Designing a nanobody against a helix-turn-helix transcriptional regulator

The target was a helix-turn-helix transcriptional regulator from Oceanospirillales, or possibly one domain of it.

Target sequence: MNEPTNVQIINDNAGQPAFAVVPYSEWLKLSAHASDEALIPHEVVEIMVNKNVSLLSAWRRFKKLTQAEMGQRLNTTQAAVAQLEAVGNTPHEATLHRWANALNVSVDALRED

Starting nanobody: QVQLVESGGGSVQAGGSLRLSCAASGNTSSIYALGWFRQAPGKEREGVAALYPGSGSTYYADSVKGRFTVSLDNAKNTVYLQMNSLKPEDTALYYCAALVLRRRGGGVFARVKRYWGQGTQVTVSA

A model of the two together, with the target as the first chain:
Amino acid sequence: MNEPTNVQIINDNAGQPAFAVVPYSEWLKLSAHASDEALIPHEVVEIMVNKNVSLLSAWRRFKKLTQAEMGQRLNTTQAAVAQLEAVGNTPHEATLHRWANALNVSVDALRED
Amino acid sequence: QVQLVESGGGSVQAGGSLRLSCAASGNTSSIYALGWFRQAPGKEREGVAALYPGSGSTYYADSVKGRFTVSLDNAKNTVYLQMNSLKPEDTALYYCAALVLRRRGGGVFARVKRYWGQGTQVTVSA
């Protein structure tokens, strides 16, 4: 076998790369990993919509944590948690990473918009 | 982008009925959930009813169960809220909302984006 790469490139009429062809088994692996990384549980979305809360609040509620308990994990107050998870707030990246660690979820699962 | 336009608000006496409509336009195929929310003066916006087009599931707040029905007309991309047995406590500005799952760049993970309509007033007199 002489396929050191499992990818074929199809060029357009101008000679520029347009498509990449991958073996189906490799495509399944790539799709599964990307899907896993981006998965937000249906219940988290339902909490956001049904309770009209932010994504951060929805995840905390999904994990069965009070704002006070979340504050303990973040080494901050209940009031600070309430402010950070308010609808319309845009937390800094550092804040999102601290929440991701405290909730044991991917930081990408905490980004709105 | 998704645009939402509510209609059907108005004044009604207690015990009456109203039907709210919310027409969605734009990239509506990505809508994951459609919902109705309300905000009375001096109060926080609260969820009233929601519909999840993929599964057909619905949600109702306890205060409206049995009186309100949410439904979707897929051909018109319009969600409805049928409100029966209205009470003065139902007086509020009613908002339609859509929650969209979007792919980010060339990746396969979804991001959540929420869209709101402008609101329609419902007033229920005793």

Every structure and binding effect described here was computed, and none was measured.

The first mutant combined Tyr59Phe and Leu99Gln, numbered sequentially along the nanobody. Tyr59 in CDR2 had rested against target Asn50, and Leu99 in CDR3 against target Met48 and Val49. Predicted affinity decreased, and no reliable pose emerged. A polar glutamine may have suited that greasy helix face poorly, though either replacement could have been responsible.

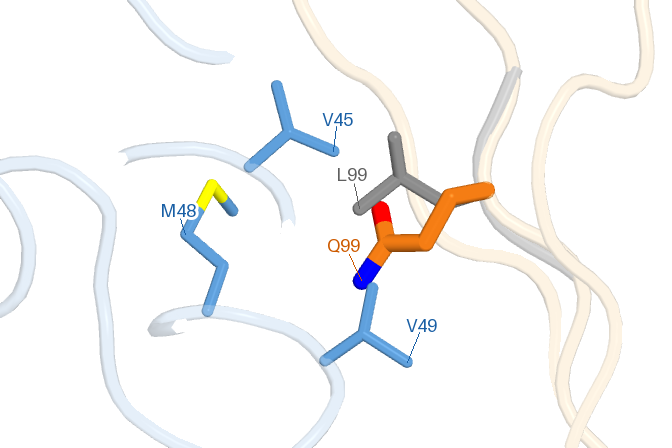
Leu99Gln, laid onto the earlier pose near target Val45, Met48 and Val49, with the old side chain gray, the new one orange and target residues blue. These views use one predicted model apiece and draw its polar contacts as dashes; only those that persist from model to model count as bonds in the text.

Leu99Tyr alone replaced the same leucine over target Met48 and Val49. This was predicted to improve binding, and the mutant became the parent sequence. Tyrosine kept the same partners, so its broad ring probably covered them better in this pose.

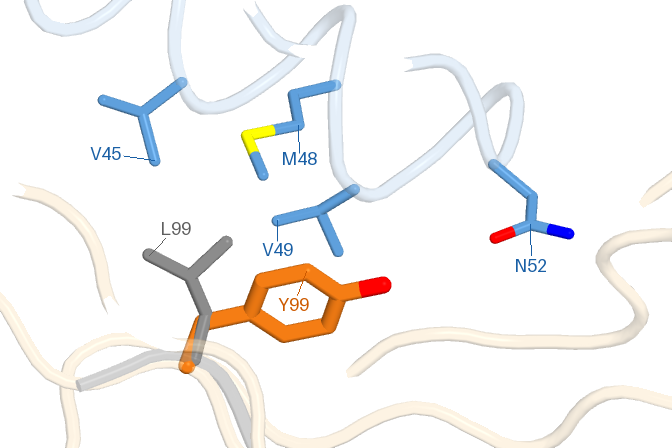
Leu99Tyr beside target Val45, Met48, Val49 and Asn52.

Next came Lys113Tyr and Arg114Tyr in CDR3. The lysine had leaned on target Asp113, while the arginine hydrogen-bonded to target Asn52 and the Val53 backbone. Computed binding went down, with no dependable placement of the nanobody. Removing positive charges near the target's acidic tail was a plausible cause.

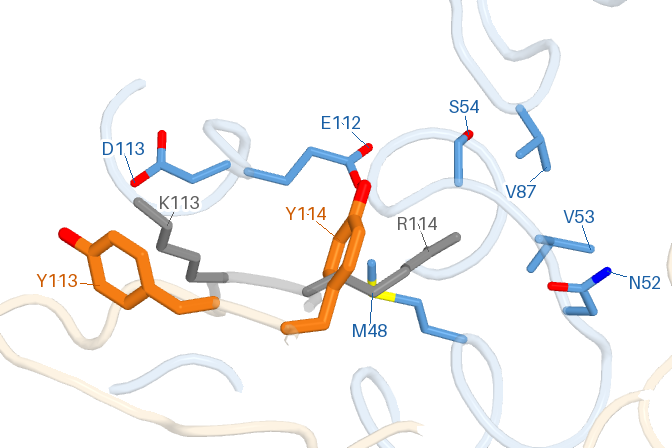
Lys113Tyr and Arg114Tyr near target Asn52, Val53, Glu112 and Asp113.

Arg104His and Val108Leu altered the middle of CDR3, where the arginine only grazed target Asp108 and the valine had no lasting partner. Predicted affinity was essentially unchanged. In a shifted pose, His104 hydrogen-bonded to target Ser31 and the Leu28 backbone, and Leu108 met target Leu39. Lost hydrogen bonds to target Asn52 may have offset these gains, and the parent sequence stayed.

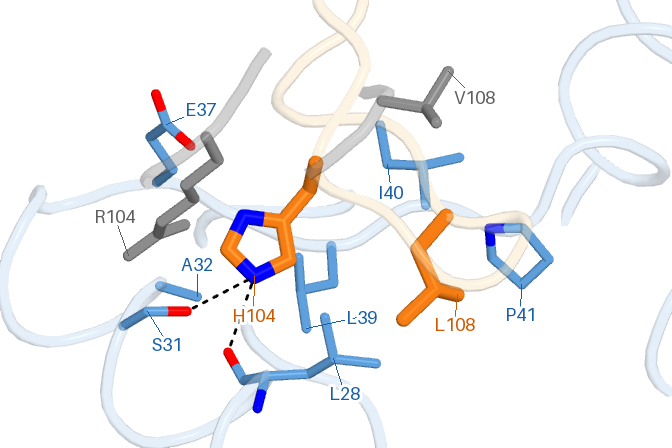
Arg104His and Val108Leu near target Leu28, Ser31 and Leu39, with the old binder laid onto the new pose.

Tyr52Asn was then paired with Arg114Tyr. Tyr52 in CDR2 had lain against target Glu46 and Val49 and hydrogen-bonded to Asn50, while Arg114 held target Asn52 and Val53. The mutant was far less likely to bind, by the model, and had no trustworthy pose. It may have given up anchors in both loops at once.

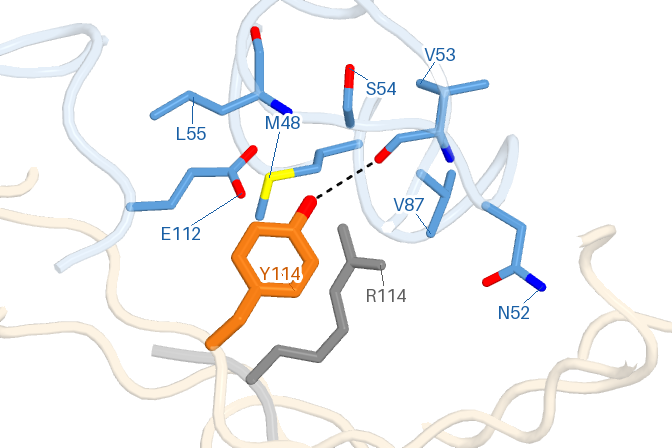
Arg114Tyr near target Met48, Asn52 and Val53.

Ala33Leu and Gly106Phe enlarged a CDR1 alanine that touched target Val49 and a CDR3 glycine with no regular contact. The pair was predicted to impair binding severely. No convincing pose was found, so crowding by leucine against target Val49 remained only a guess.

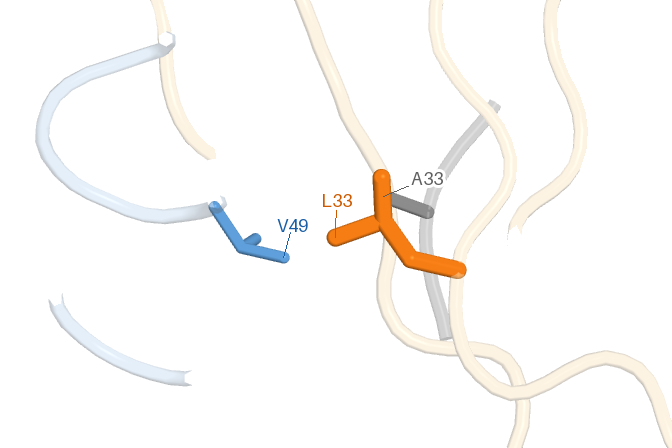
Ala33Leu beside target Val49.

Leu101Ala trimmed a CDR3 side chain resting on target Val45, while Gly106Tyr replaced the free glycine. Computed binding held about level, and neither was kept. Neither new residue engaged the target steadily, but the pose moved. Binder Phe109 reached target Val45 and binder Gly107 paired with the target's His42 backbone, perhaps compensating for the leucine.

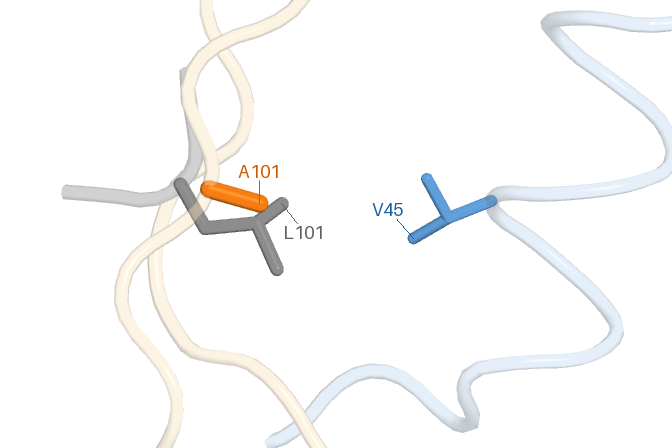
Leu101Ala beside target Val45.

Tyr52Arg put a positive charge where the ring had met target Glu46, Val49 and Asn50. Predicted affinity decreased. Arginine formed a salt bridge with target Glu46 and still bonded to Asn50, but the pose shifted and binder Arg111 lost its bridge to target Asp113. The new charge pair apparently could not make up for the ring's packing.

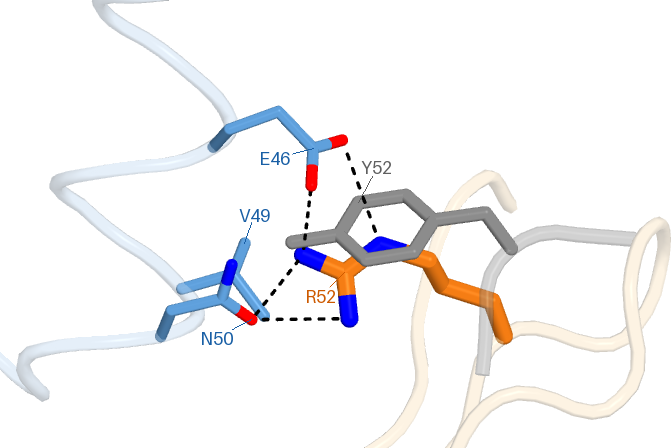
Tyr52Arg near target Glu46, Val49 and Asn50.

In Arg104Ala with Arg111Lys, the first arginine had brushed target Asp108 and the second had formed a salt bridge with target Asp113. The mutant was about as likely to bind, by the model, and was set aside. Both new side chains made only glancing contact. As the pose shifted, framework Phe37 and Arg45 settled on target Val87, possibly balancing the losses.

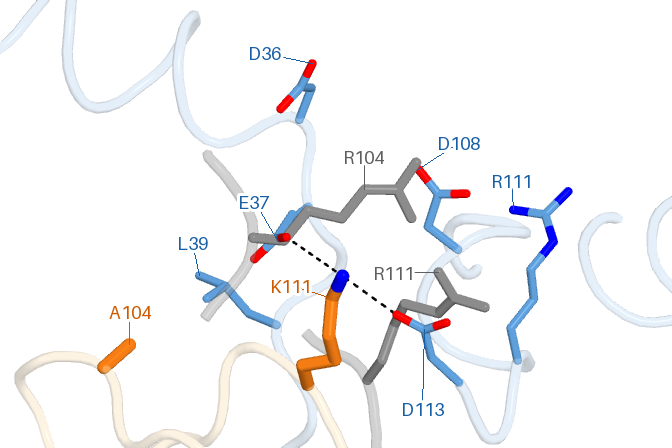
Arg104Ala and Arg111Lys near target Glu37, Leu39, Asp108 and Asp113.

Arg102Lys exchanged another CDR3 residue salt-bridged to target Asp113. Predicted affinity hardly moved, so the parent sequence stood. Lysine preserved the bridge, suggesting that either positive side chain would serve.

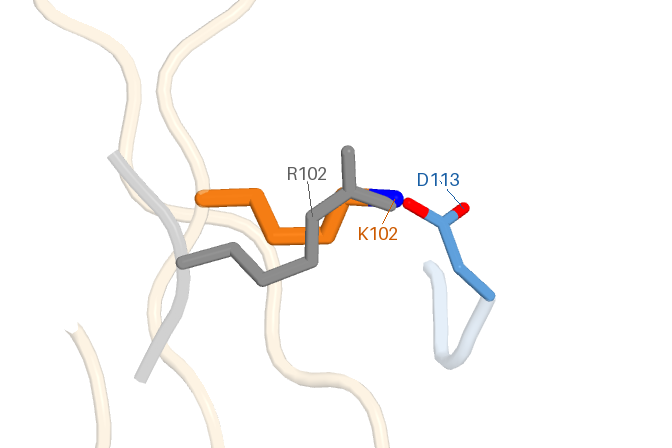
Arg102Lys beside target Asp113.

Val108Lys came with Val112Glu. Binder Val108 had no steady partner, whereas Val112 sat on target Met48 and bonded backbone to backbone with target Asp113. The replacements were predicted to diminish binding. Lys108 found no partner, and the new glutamate still touched target Met48 but lost the backbone bond. It also lay near the target's own Glu112, making repulsion a likely cost.

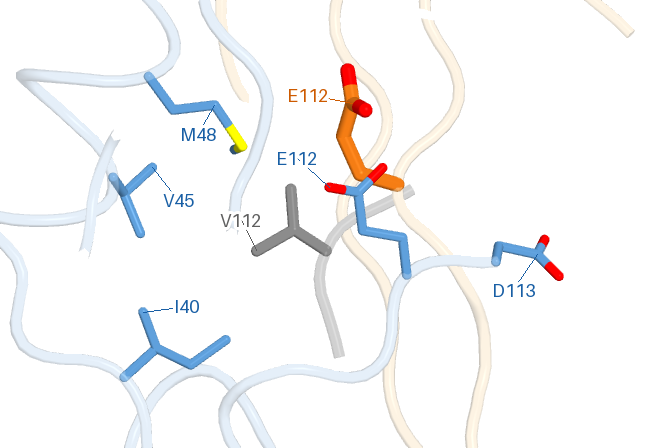
Val112Glu near target Met48, Glu112 and Asp113.

Tyr32Phe and Tyr99Leu followed. Tyr32 in CDR1 had touched target His42 and Val45, hydrogen-bonding to the histidine, and Tyr99 had covered target Met48 and Val49. Computed binding went down. Both new residues still packed, but the hydrogen bond was gone. Leucine had already fared worse than tyrosine at 99, so the cost of Phe32 itself was uncertain.

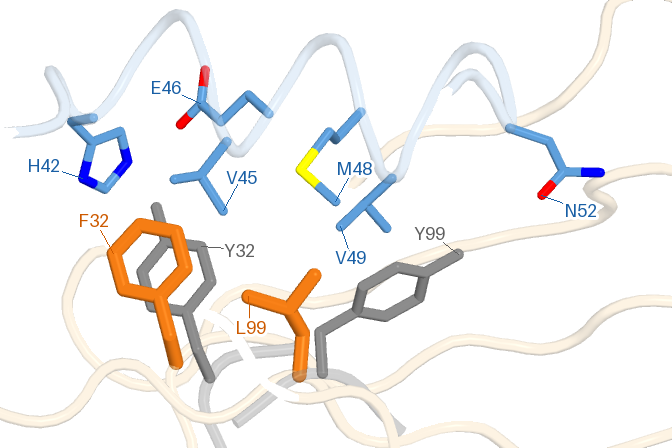
Tyr32Phe and Tyr99Leu near target His42, Val45, Met48 and Val49.

Tyr59Ser and Tyr99Val removed the rings lying on target Asn50 and on Met48 and Val49, respectively. This mutant was less likely to bind, by the model. Ser59 hydrogen-bonded to target Asn50 and Val99 kept its predecessor's partners, but the pose shifted and binder Arg114 released target Asn52. The smaller side chains together may have supported this arrangement less well.

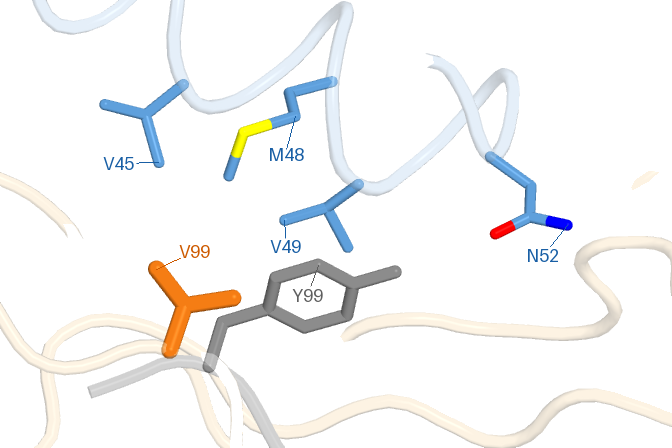
Tyr99Val near target Val45, Met48 and Val49.

The same tyrosines, over target Asn50, Met48 and Val49, then underwent Tyr59Lys and Tyr99His. Predicted affinity decreased, and the complex could not be placed with confidence. More polar side chains perhaps packed poorly on this helix.

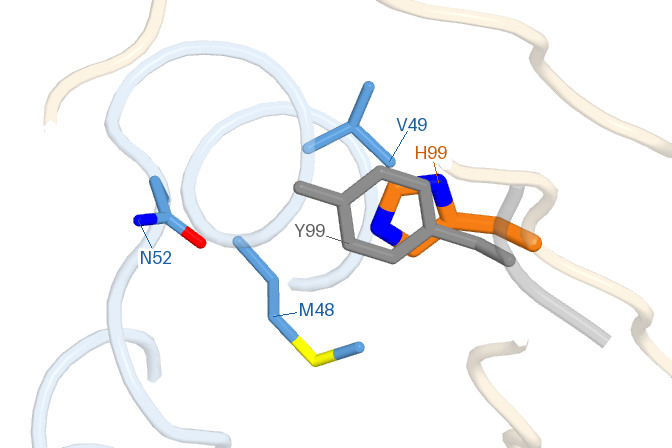
Tyr99His near target Met48, Val49 and Asn52.

Val108Met and Phe109Tyr changed the unengaged valine and a neighbor that just skimmed target Ile40. They were predicted to boost binding greatly, giving a new parent sequence. In a shifted pose, Met108 nestled among target Leu28, Leu39, Ile40 and Pro41. Tyr109 paired its backbone with that of target Ile40, lay against His42 and Val45, and hydrogen-bonded to His42, which binder Tyr32 released. Flexible methionine plausibly fitted the hydrophobic patch while tyrosine secured the loop, although their contributions were not separated.

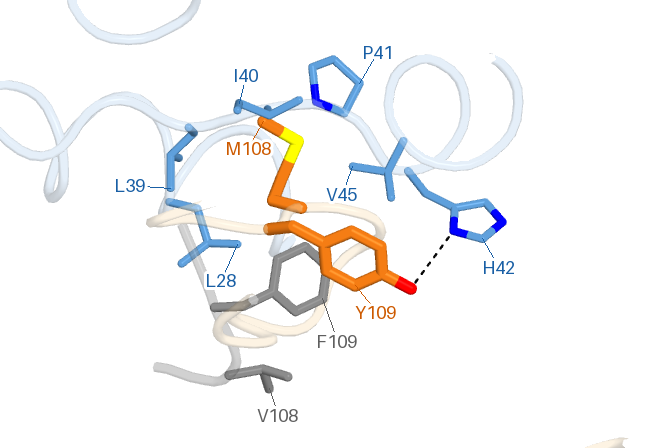
Val108Met and Phe109Tyr near target Leu28, Leu39, Ile40 and His42, with the old binder laid onto the new pose.

On this background, Thr28Ile was combined with Arg114Tyr. Thr28 in CDR1 had no persistent contact, while Arg114 now bonded to the target's Val53 backbone and salt-bridged its Glu112. Computed binding went down sharply. Ile28 stayed free, and Tyr114 merely rested on target Met48. Losing the arginine's charge and hydrogen bonding seemed the likelier cause, consistent with the earlier mutants carrying Tyr114.

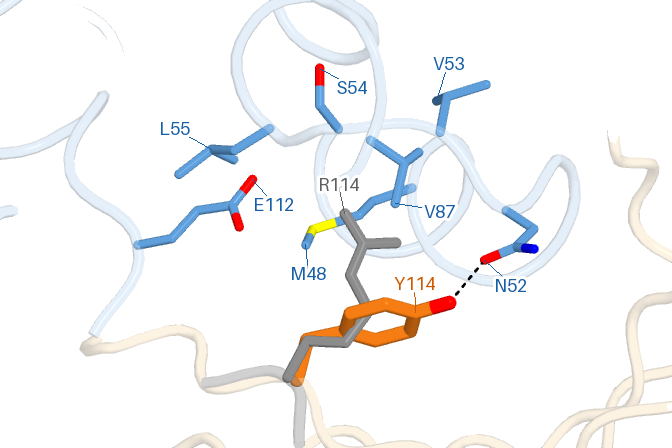
Arg114Tyr near target Met48, Val53 and Glu112.

Tyr99Val was tried with Ala110Thr. The tyrosine still covered target Met48 and Val49, and the alanine touched target Glu37. Predicted affinity increased, and both replacements entered the parent sequence. Thr110 kept the alanine's contact and added a hydrogen bond to the target's Ala38 backbone. Val99 retained target Val49, while binder Arg114 traded its salt bridge for hydrogen bonds to target Met48 and Glu112. The added bonds may have helped, and the rearranged interface perhaps no longer needed a ring at 99.

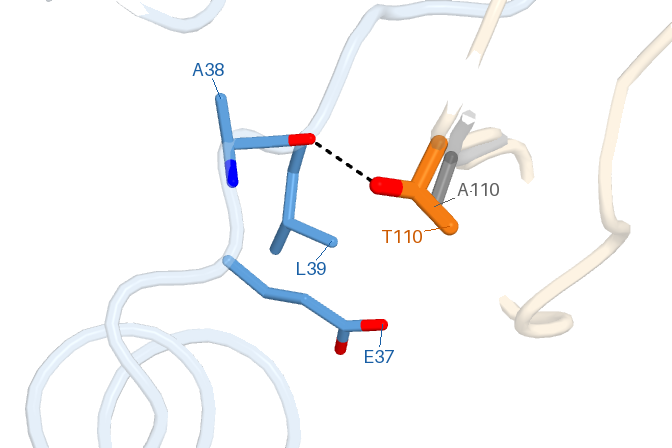
Ala110Thr near target Glu37, Ala38 and Leu39.

Tyr52Pro was joined by Gly105Ser. Tyr52 had lain on target Val49 and Asn50, hydrogen-bonding to the latter, and Gly105 had faintly touched target Tyr24 and Leu28. The pair was predicted to impair binding. Pro52 scarcely reached the helix, Ser105 had no stable contact, and binder Thr110 lost its bond to target Ala38. As with the other replacements at 52, the missing tyrosine probably mattered.

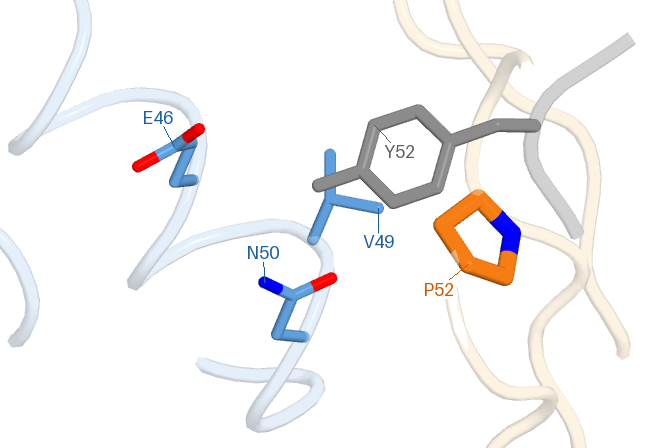
Tyr52Pro near target Glu46, Val49 and Asn50.

The best design therefore differed from the start by Leu99Val, Val108Met, Phe109Tyr and Ala110Thr. It was far more likely to bind, by the model, and its interface was predicted with confidence.

Final nanobody: QVQLVESGGGSVQAGGSLRLSCAASGNTSSIYALGWFRQAPGKEREGVAALYPGSGSTYYADSVKGRFTVSLDNAKNTVYLQMNSLKPEDTALYYCAAVVLRRRGGGMYTRVKRYWGQGTQVTVSA

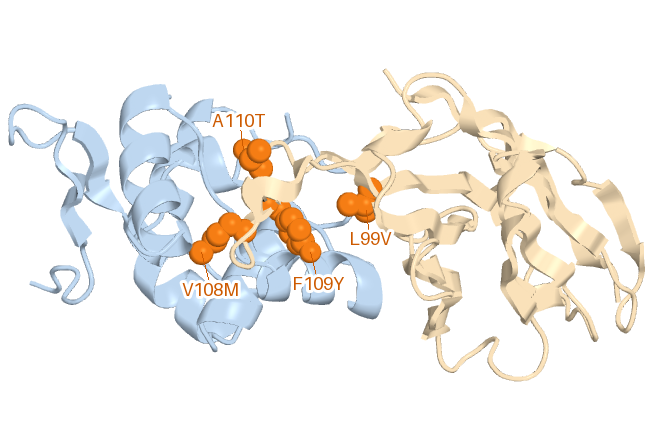
The final complex, with the target pale blue, the binder pale orange and side chains that differ from the start as orange spheres.

For this target, the predictions favored a CDR3 lying along target residues 37 to 42 and held by backbone hydrogen bonds. That loop did best with a flexible hydrophobic side chain at 108, a hydrogen-bonding aromatic at 109 and a small polar residue at 110. It also favored hydrophobic Val112 against target Ile40 and Met48, with Lys113 and Arg114 beside the target's acidic tail.

Along the target helix from Val45 to Asn50, the preferred binder offered tyrosines at 32, 52 and 59, a small alanine at 33, and hydrophobic packing at 99, from tyrosine in the early pose or valine in the later one. The predictions argued against removing binder Tyr52, putting tyrosine at 114, placing an acid at 112, or using glutamine or histidine at 99, although most of those warnings came from paired replacements.